# Point mutations in a minibinder against a bacterial peroxiredoxin

The target is a bacterial thioredoxin-dependent peroxiredoxin.

Target sequence: MNRRQFIRRLAAFGALLLAPRPTKALGGPLPSIDQRAPDFSLPGTVRGQQDQDIWSLDQFRGRWIVLYFYPRDFTSGCTIEAHGFQQLNDQFEQSGASIVGISADGVDDHASFCSSEELDFLLLSDMDGRVSKAYGSWMAPYSLRHTFLIDPTGTIRQTWTGVRPTGHAKDVLETLKTLKDNALA

Starting binder sequence: SANGFSDDELAELAAELLEKAIKKLEAPEEEKKFLAKTMKKLYKKYKALPEGSPEKRKTLIKMYEEVLYFYLDNGDPANAEATLRELTALVQ

Predicted complex (target, then binder):
């Protein structure tokens, strides 16, 4: 294919990508702040663990949860975000919070991602997107990049939607500290 | 693809689309550099893989996923939806 023919095909493809479509709220309706977090019961993995246990929301009672949804293992944004959370993982644990990631990847992909990127927190496998949809974080076949801060009673206290991967984990940690300080006041 | 593009043409298009998106959208420099580096690696891997291998098609899909997620992360849902339509055709 010559250069002019290729350029014309690129232009036609670009016009198709820009074609008008009805705009809809991406991900669906979000659960409200101060409402009970939608339940989950999903397979997952933690680095260094060999079995594929089921993990549920109730297992975290008494601790804060940073529940972050992301589209796919081994992609640039998801890797940046995961590294940001990993860099602060000890500070989250010191604040009584567990980091939990969710995507539609399978448990084997999660295990590979945790090993390759040296992640020490839990990744959950939501292959059918049912949990992601309940959190308003689903654009089939991918989870959207939303984050929910869930308190020790299972109540959502903060939500971030459509987040940028860079700097996000720090924003979440500062919000957690603020919410804990306010609760003690 | 639905538009008669070969997989090789779609791979070139994904790399070009990411470059255009990086120039158009306001994103942190660290994120833009990481994405550009990742797309270069994916495109190089794509070209090195045997024609017709499942890994070659998986690599093409990952190139479009990087474009899709960059649009979503940077507030361009119209182009994200358009990119998702192409991804859906590739995944079939």

All structures and effects on binding are computed predictions, and none has been tested experimentally.

## Trial 1: L72->A

L72, in helix 3 of the binder, rests against target M139. As long as L72->A is included, the binder is predicted to underperform the baseline, the best design so far, and the mutation is dropped. Alanine only grazes target L26, L144 and G162, and binder T38 loses its hydrogen bond to target S76. A methyl group is probably too short to replace leucine's hydrophobic contact with the methionine.

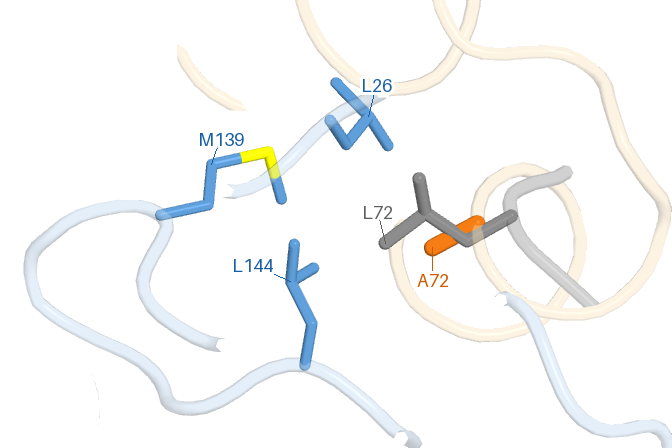
L72->A, with the old side chain in gray, the new one in orange, and target L26, M139 and L144 in blue. Throughout, dashed lines are the polar contacts of just the one model drawn; the text follows the consensus of the predictions, so the two can differ.

## Trial 2: E26->W

Binder loop residue E26 forms a backbone hydrogen bond with target R164. In predicted binding, E26->W versus the baseline is a tie, so glutamate stays. Tryptophan keeps the bond and adds no contact, consistent with an interaction that depends little on the side chain.

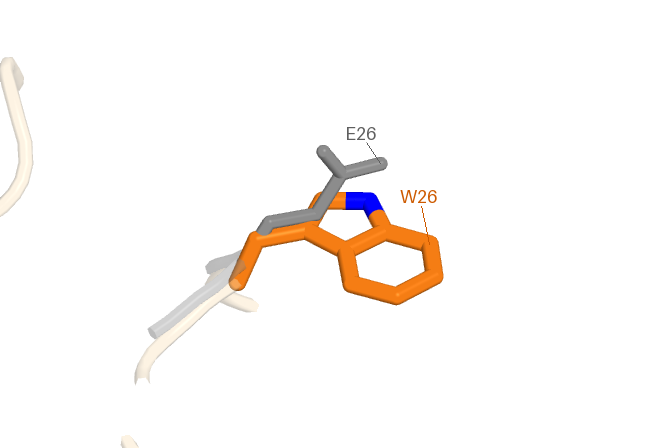
E26->W, with no target residue near enough to be shown.

## Trial 3: L87->M

L87, in binder helix 4, lies against target Y142. The L87->M variant's engagement with the target is expected to remain steady, and the baseline stands. Methionine also meets Y142, although binder L68 loses contact with target M139. Either nonpolar side chain appears adequate beside the tyrosine.

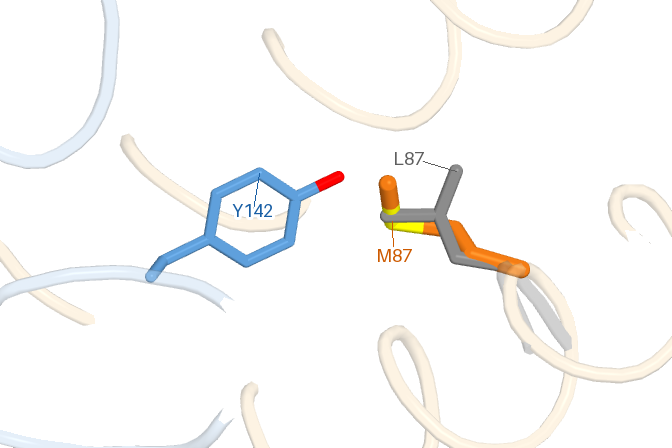
L87->M beside target Y142, with the previous binder superimposed on the new pose.

## Trial 4: E86->D

E86, also in binder helix 4, contacts target F13. E86->D has a neutral influence on modeled binding and is not retained. The shorter aspartate scarcely reaches F13, suggesting that this contact between an acidic side chain and an aromatic ring contributes little.

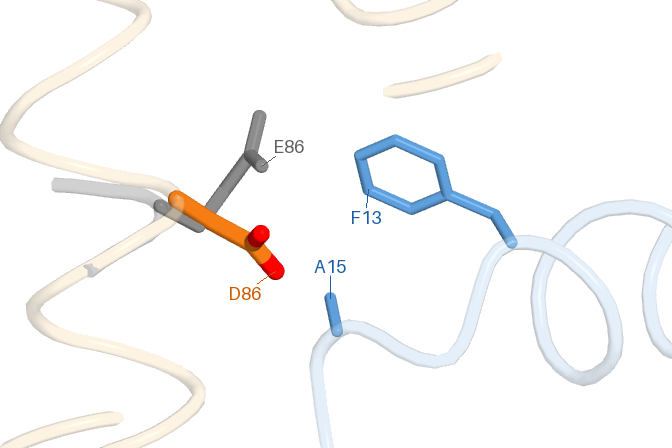
E86->D with target F13 and A15.

## Trial 5: E9->Q

E9, in binder helix 1, touches target M1 and forms a salt bridge with target R9. Once E9->Q is in the sequence, predicted affinity is essentially unchanged, so E9 remains. The uncharged glutamine gives up both interactions and meets target F6 instead. The salt bridge may be worth little, or the new contact may offset its loss.

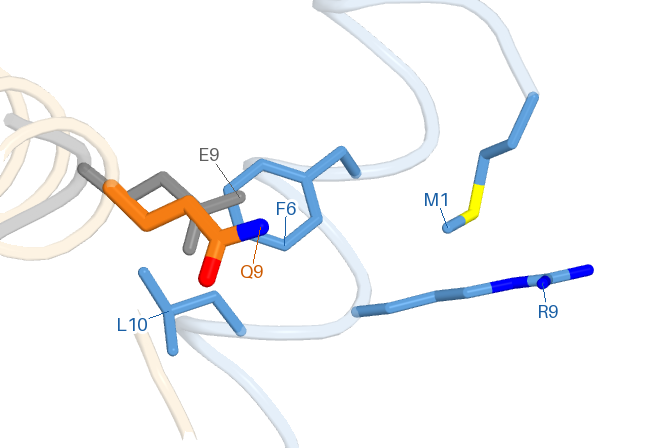
E9->Q with target M1, F6, R9 and L10.

## Trial 6: E65->K

E65, in binder helix 3, sits against target R72 and Y142, forming a salt bridge with the first and a hydrogen bond with the second. With E65->K included, the binder is predicted to fall far below the baseline, and the mutation is rejected. The variant cannot be placed reliably on the target, so its contacts are unknown. Reversing the charge plausibly turns attraction to R72 into repulsion.

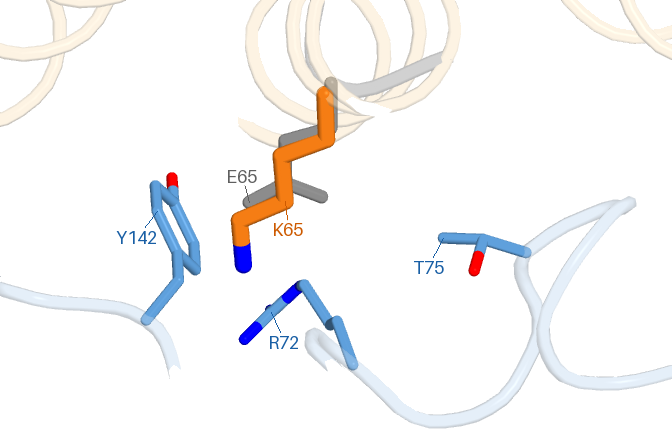
E65->K superimposed on the earlier design's pose, with target R72, T75 and Y142.

## Trial 7: R85->L

R85, in binder helix 4, places its positive charge near that of target R21. Comparing R85->L with the baseline gives neither an advantage in computed binding, and arginine stays. Leucine makes no consistent target contact, while binder N79 gains one with target L17. The repulsion may be weak to begin with, as is common between charges screened by water.

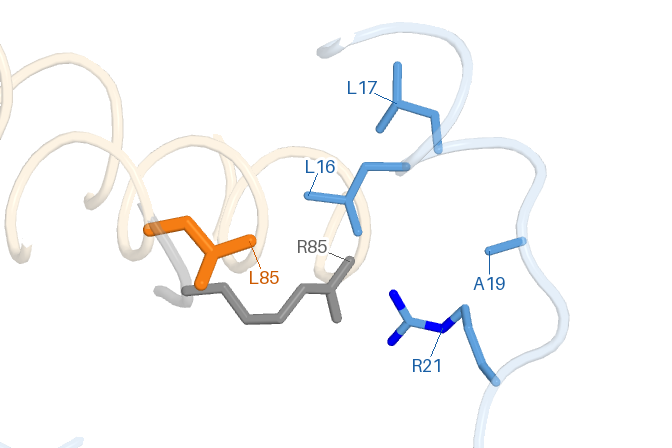
R85->L with target L16, L17, A19 and R21.

## Trial 8: L35->V

L35, in binder helix 2, contacts target S76. The L35->V variant's engagement with the target is predicted to strengthen, and it becomes the baseline. Valine touches the same serine, so the contacts do not explain the gain. Its smaller size may simply fit this spot better.

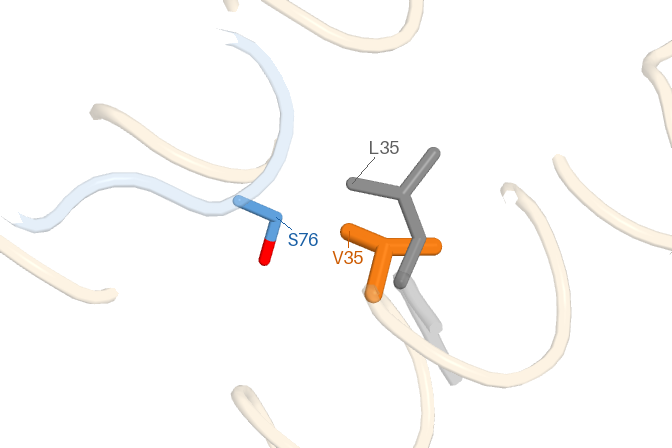
L35->V beside target S76.

## Trial 9: K20->W

K20, in binder helix 1, has no persistent contact with the target. K20->W disfavors binding in the model and is discarded. Tryptophan finds no lasting partner either, leaving the decline unexplained by contacts. Exchanging a charged, helix-friendly residue for a bulky ring might affect the binder itself.

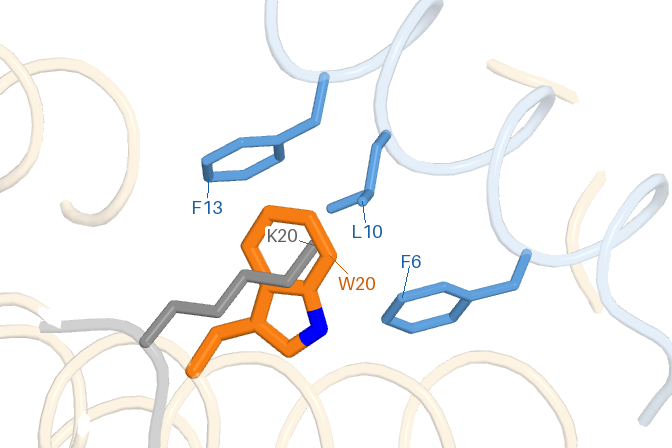
K20->W with target F6, L10 and F13.

## Trial 10: F5->L

F5, in the binder's N-terminal loop, only brushes target R9 in the current baseline. Once F5->L is in the sequence, predicted affinity is higher, and the mutation is carried forward with V35. Leucine settles against target M1, a nonpolar pairing that may be more useful than the ring's glancing contact with arginine.

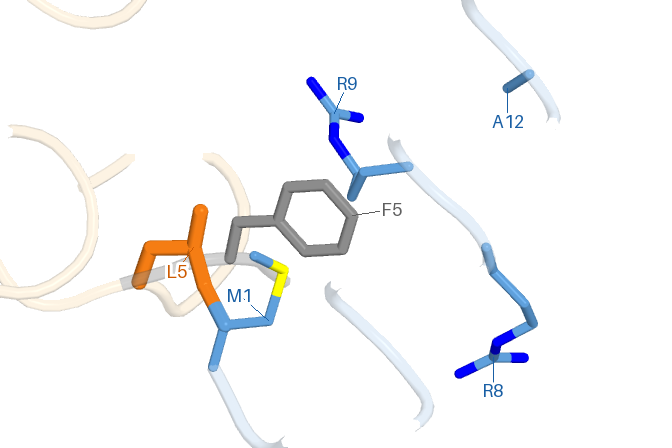
F5->L with target M1, R8, R9 and A12.

## Trial 11: L13->I

L13, in binder helix 1, leans on target F6 and L10. With L13->I included, the binder is expected to track the baseline closely, and leucine is kept. Isoleucine holds no stable target contact, and binder E81 parts from target L26. These contacts therefore seem dispensable.

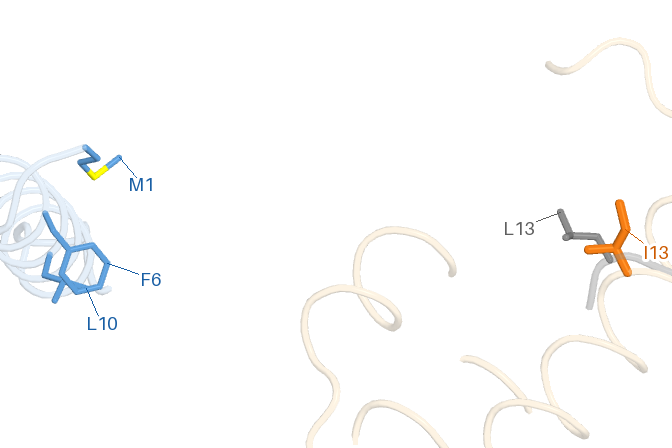
L13->I with target M1, F6 and L10.

## Trial 12: E9->F

In the current baseline, binder E9 in helix 1 touches only target M1. For E9->F versus the baseline, the predicted binding advantage goes to the baseline, which stands. Phenylalanine contacts target F6, I7 and L10, and the pose shifts, with binder D8, E12 and E16 reaching target R3, I7 and R8, respectively. Because glutamine is tolerated here, the cost probably comes from the large hydrophobic ring drawing the complex into a less favorable arrangement, rather than from the lost charge.

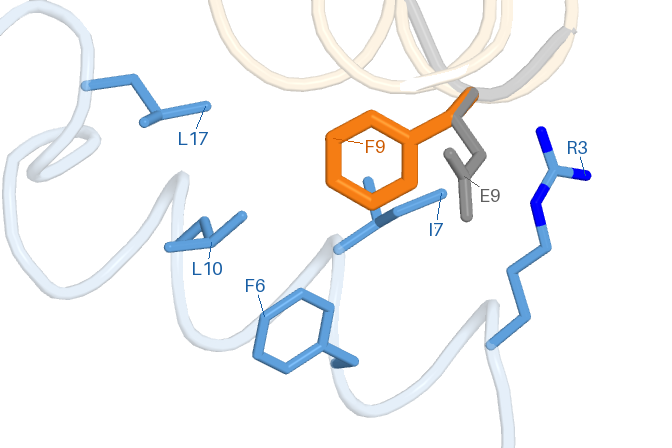
E9->F with target R3, F6, I7, L10 and L17, the previous binder superimposed on the new pose.

## Trial 13: D73->V

D73, in binder helix 3, forms a salt bridge with target R145 and rests against target P165. The D73->V variant's modeled engagement with the target fades sharply, so aspartate stays. Valine contacts target R164 and makes a backbone hydrogen bond to it, while binder E26 loses its own bond to that residue. Binder E31 gains hydrogen bonds to target T166, but these apparently cannot compensate for depriving R145 of its acidic partner.

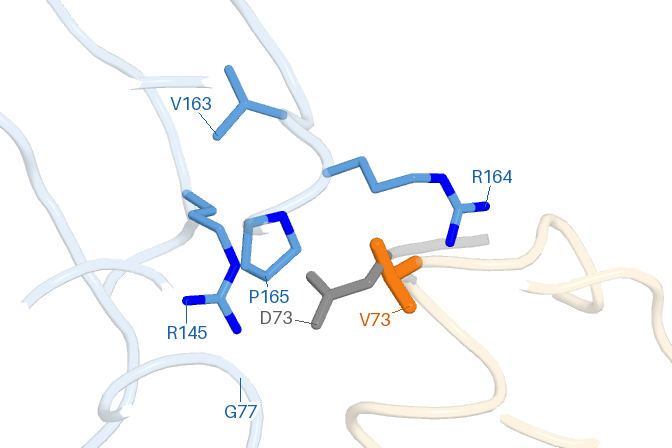
D73->V with target G77, R145, V163, R164 and P165.

## Trial 14: Y69->F

Y69, in binder helix 3, lies against target P71 and Y142. Y69->F strongly favors predicted binding and joins L5 and V35 in the baseline. Phenylalanine keeps both contacts and adds target R72 and T75, although tyrosine also reaches these in the starting design. The mutation removes only a hydroxyl group, so a likely explanation is that this polar group is costly to bury here without a hydrogen-bonding partner.

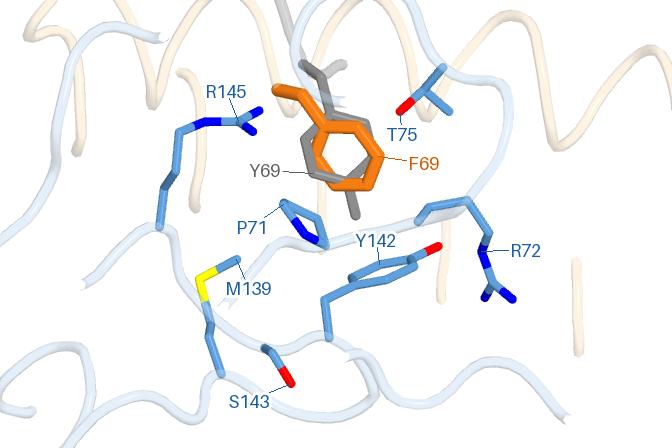
Y69->F with target P71, R72, T75, M139, Y142, S143 and R145.

## Trial 15: L13->D

Binder L13, in helix 1, has no regular target contact in this baseline. Once L13->D is in the sequence, computed affinity is about the same, and the mutation is not adopted. Aspartate likewise lacks a consistent partner. Tolerance of both isoleucine and a charged residue suggests that the position matters little to the interface.

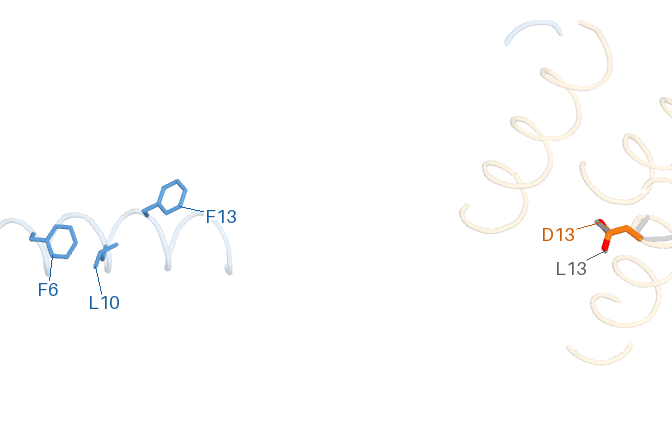
L13->D with target F6, L10 and F13.

## Trial 16: F69->I

Binder F69, in helix 3, nestles among target P71, R72, T75 and Y142. As long as F69->I is included, the binder is predicted to stay close to the baseline, which keeps phenylalanine. Isoleucine retains only P71 and T75, while binder L72 gains a contact with target L144. The site seems to prefer a sizable nonpolar side chain without requiring an aromatic ring.

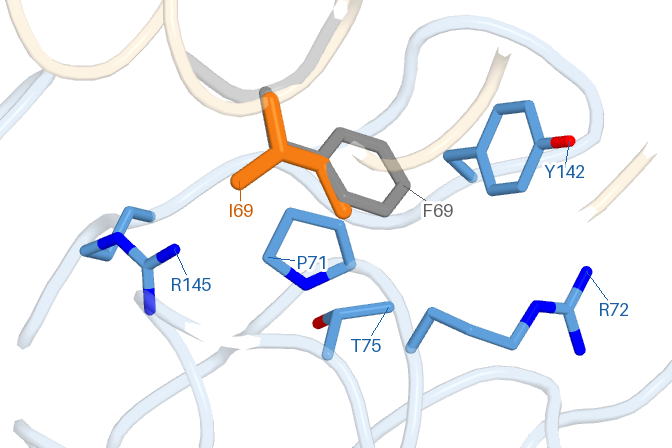
F69->I with target P71, R72, T75, Y142 and R145.

## Final design and target preferences

The best design in the series carries F5->L/L35->V/Y69->F. It ranks far above the starting design in predicted binding, and its interface is modeled with confidence.

Final binder sequence: SANGLSDDELAELAAELLEKAIKKLEAPEEEKKFVAKTMKKLYKKYKALPEGSPEKRKTLIKMYEEVLFFYLDNGDPANAEATLRELTALVQ

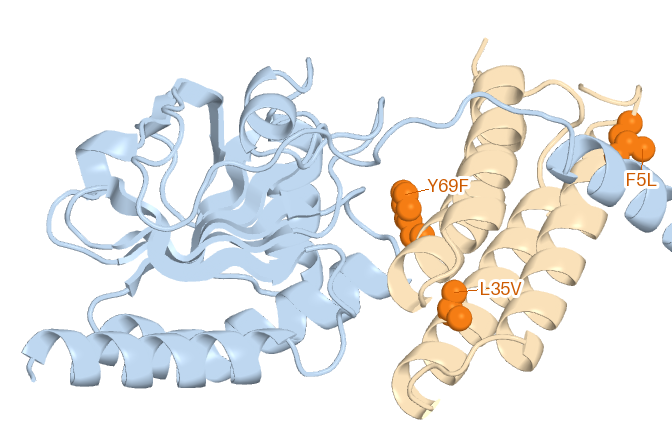
The final complex, with the target in pale blue, the binder in pale orange, and side chains that differ from the start as orange spheres.

The predictions favor an interface centered on binder helix 3, with acidic residues at 65 and 73 facing target R72 and R145. Between them, position 69 does best with phenylalanine or isoleucine against target P71 and T75, and position 72 with leucine's reach to target M139. Binder L68 and L84 also cover target M139 and Y142, and either leucine or methionine serves at 87.

Around target S76, the predictions favor valine over leucine at binder position 35. Binder T38 and E66 hydrogen bond to that serine, and binder F34 contacts target S76, T79 and I80, though no trial tests these three positions. Leucine is favored over phenylalanine at binder position 5, even though neither it nor helix 1 keeps a steady target contact in the final model.

The changes most to avoid in the binder are a positive charge at 65 and a nonpolar replacement for the acid at 73. The predictions also disfavor tyrosine's hydroxyl at 69, truncation to alanine at 72, and bulky aromatic residues at 9 or 20.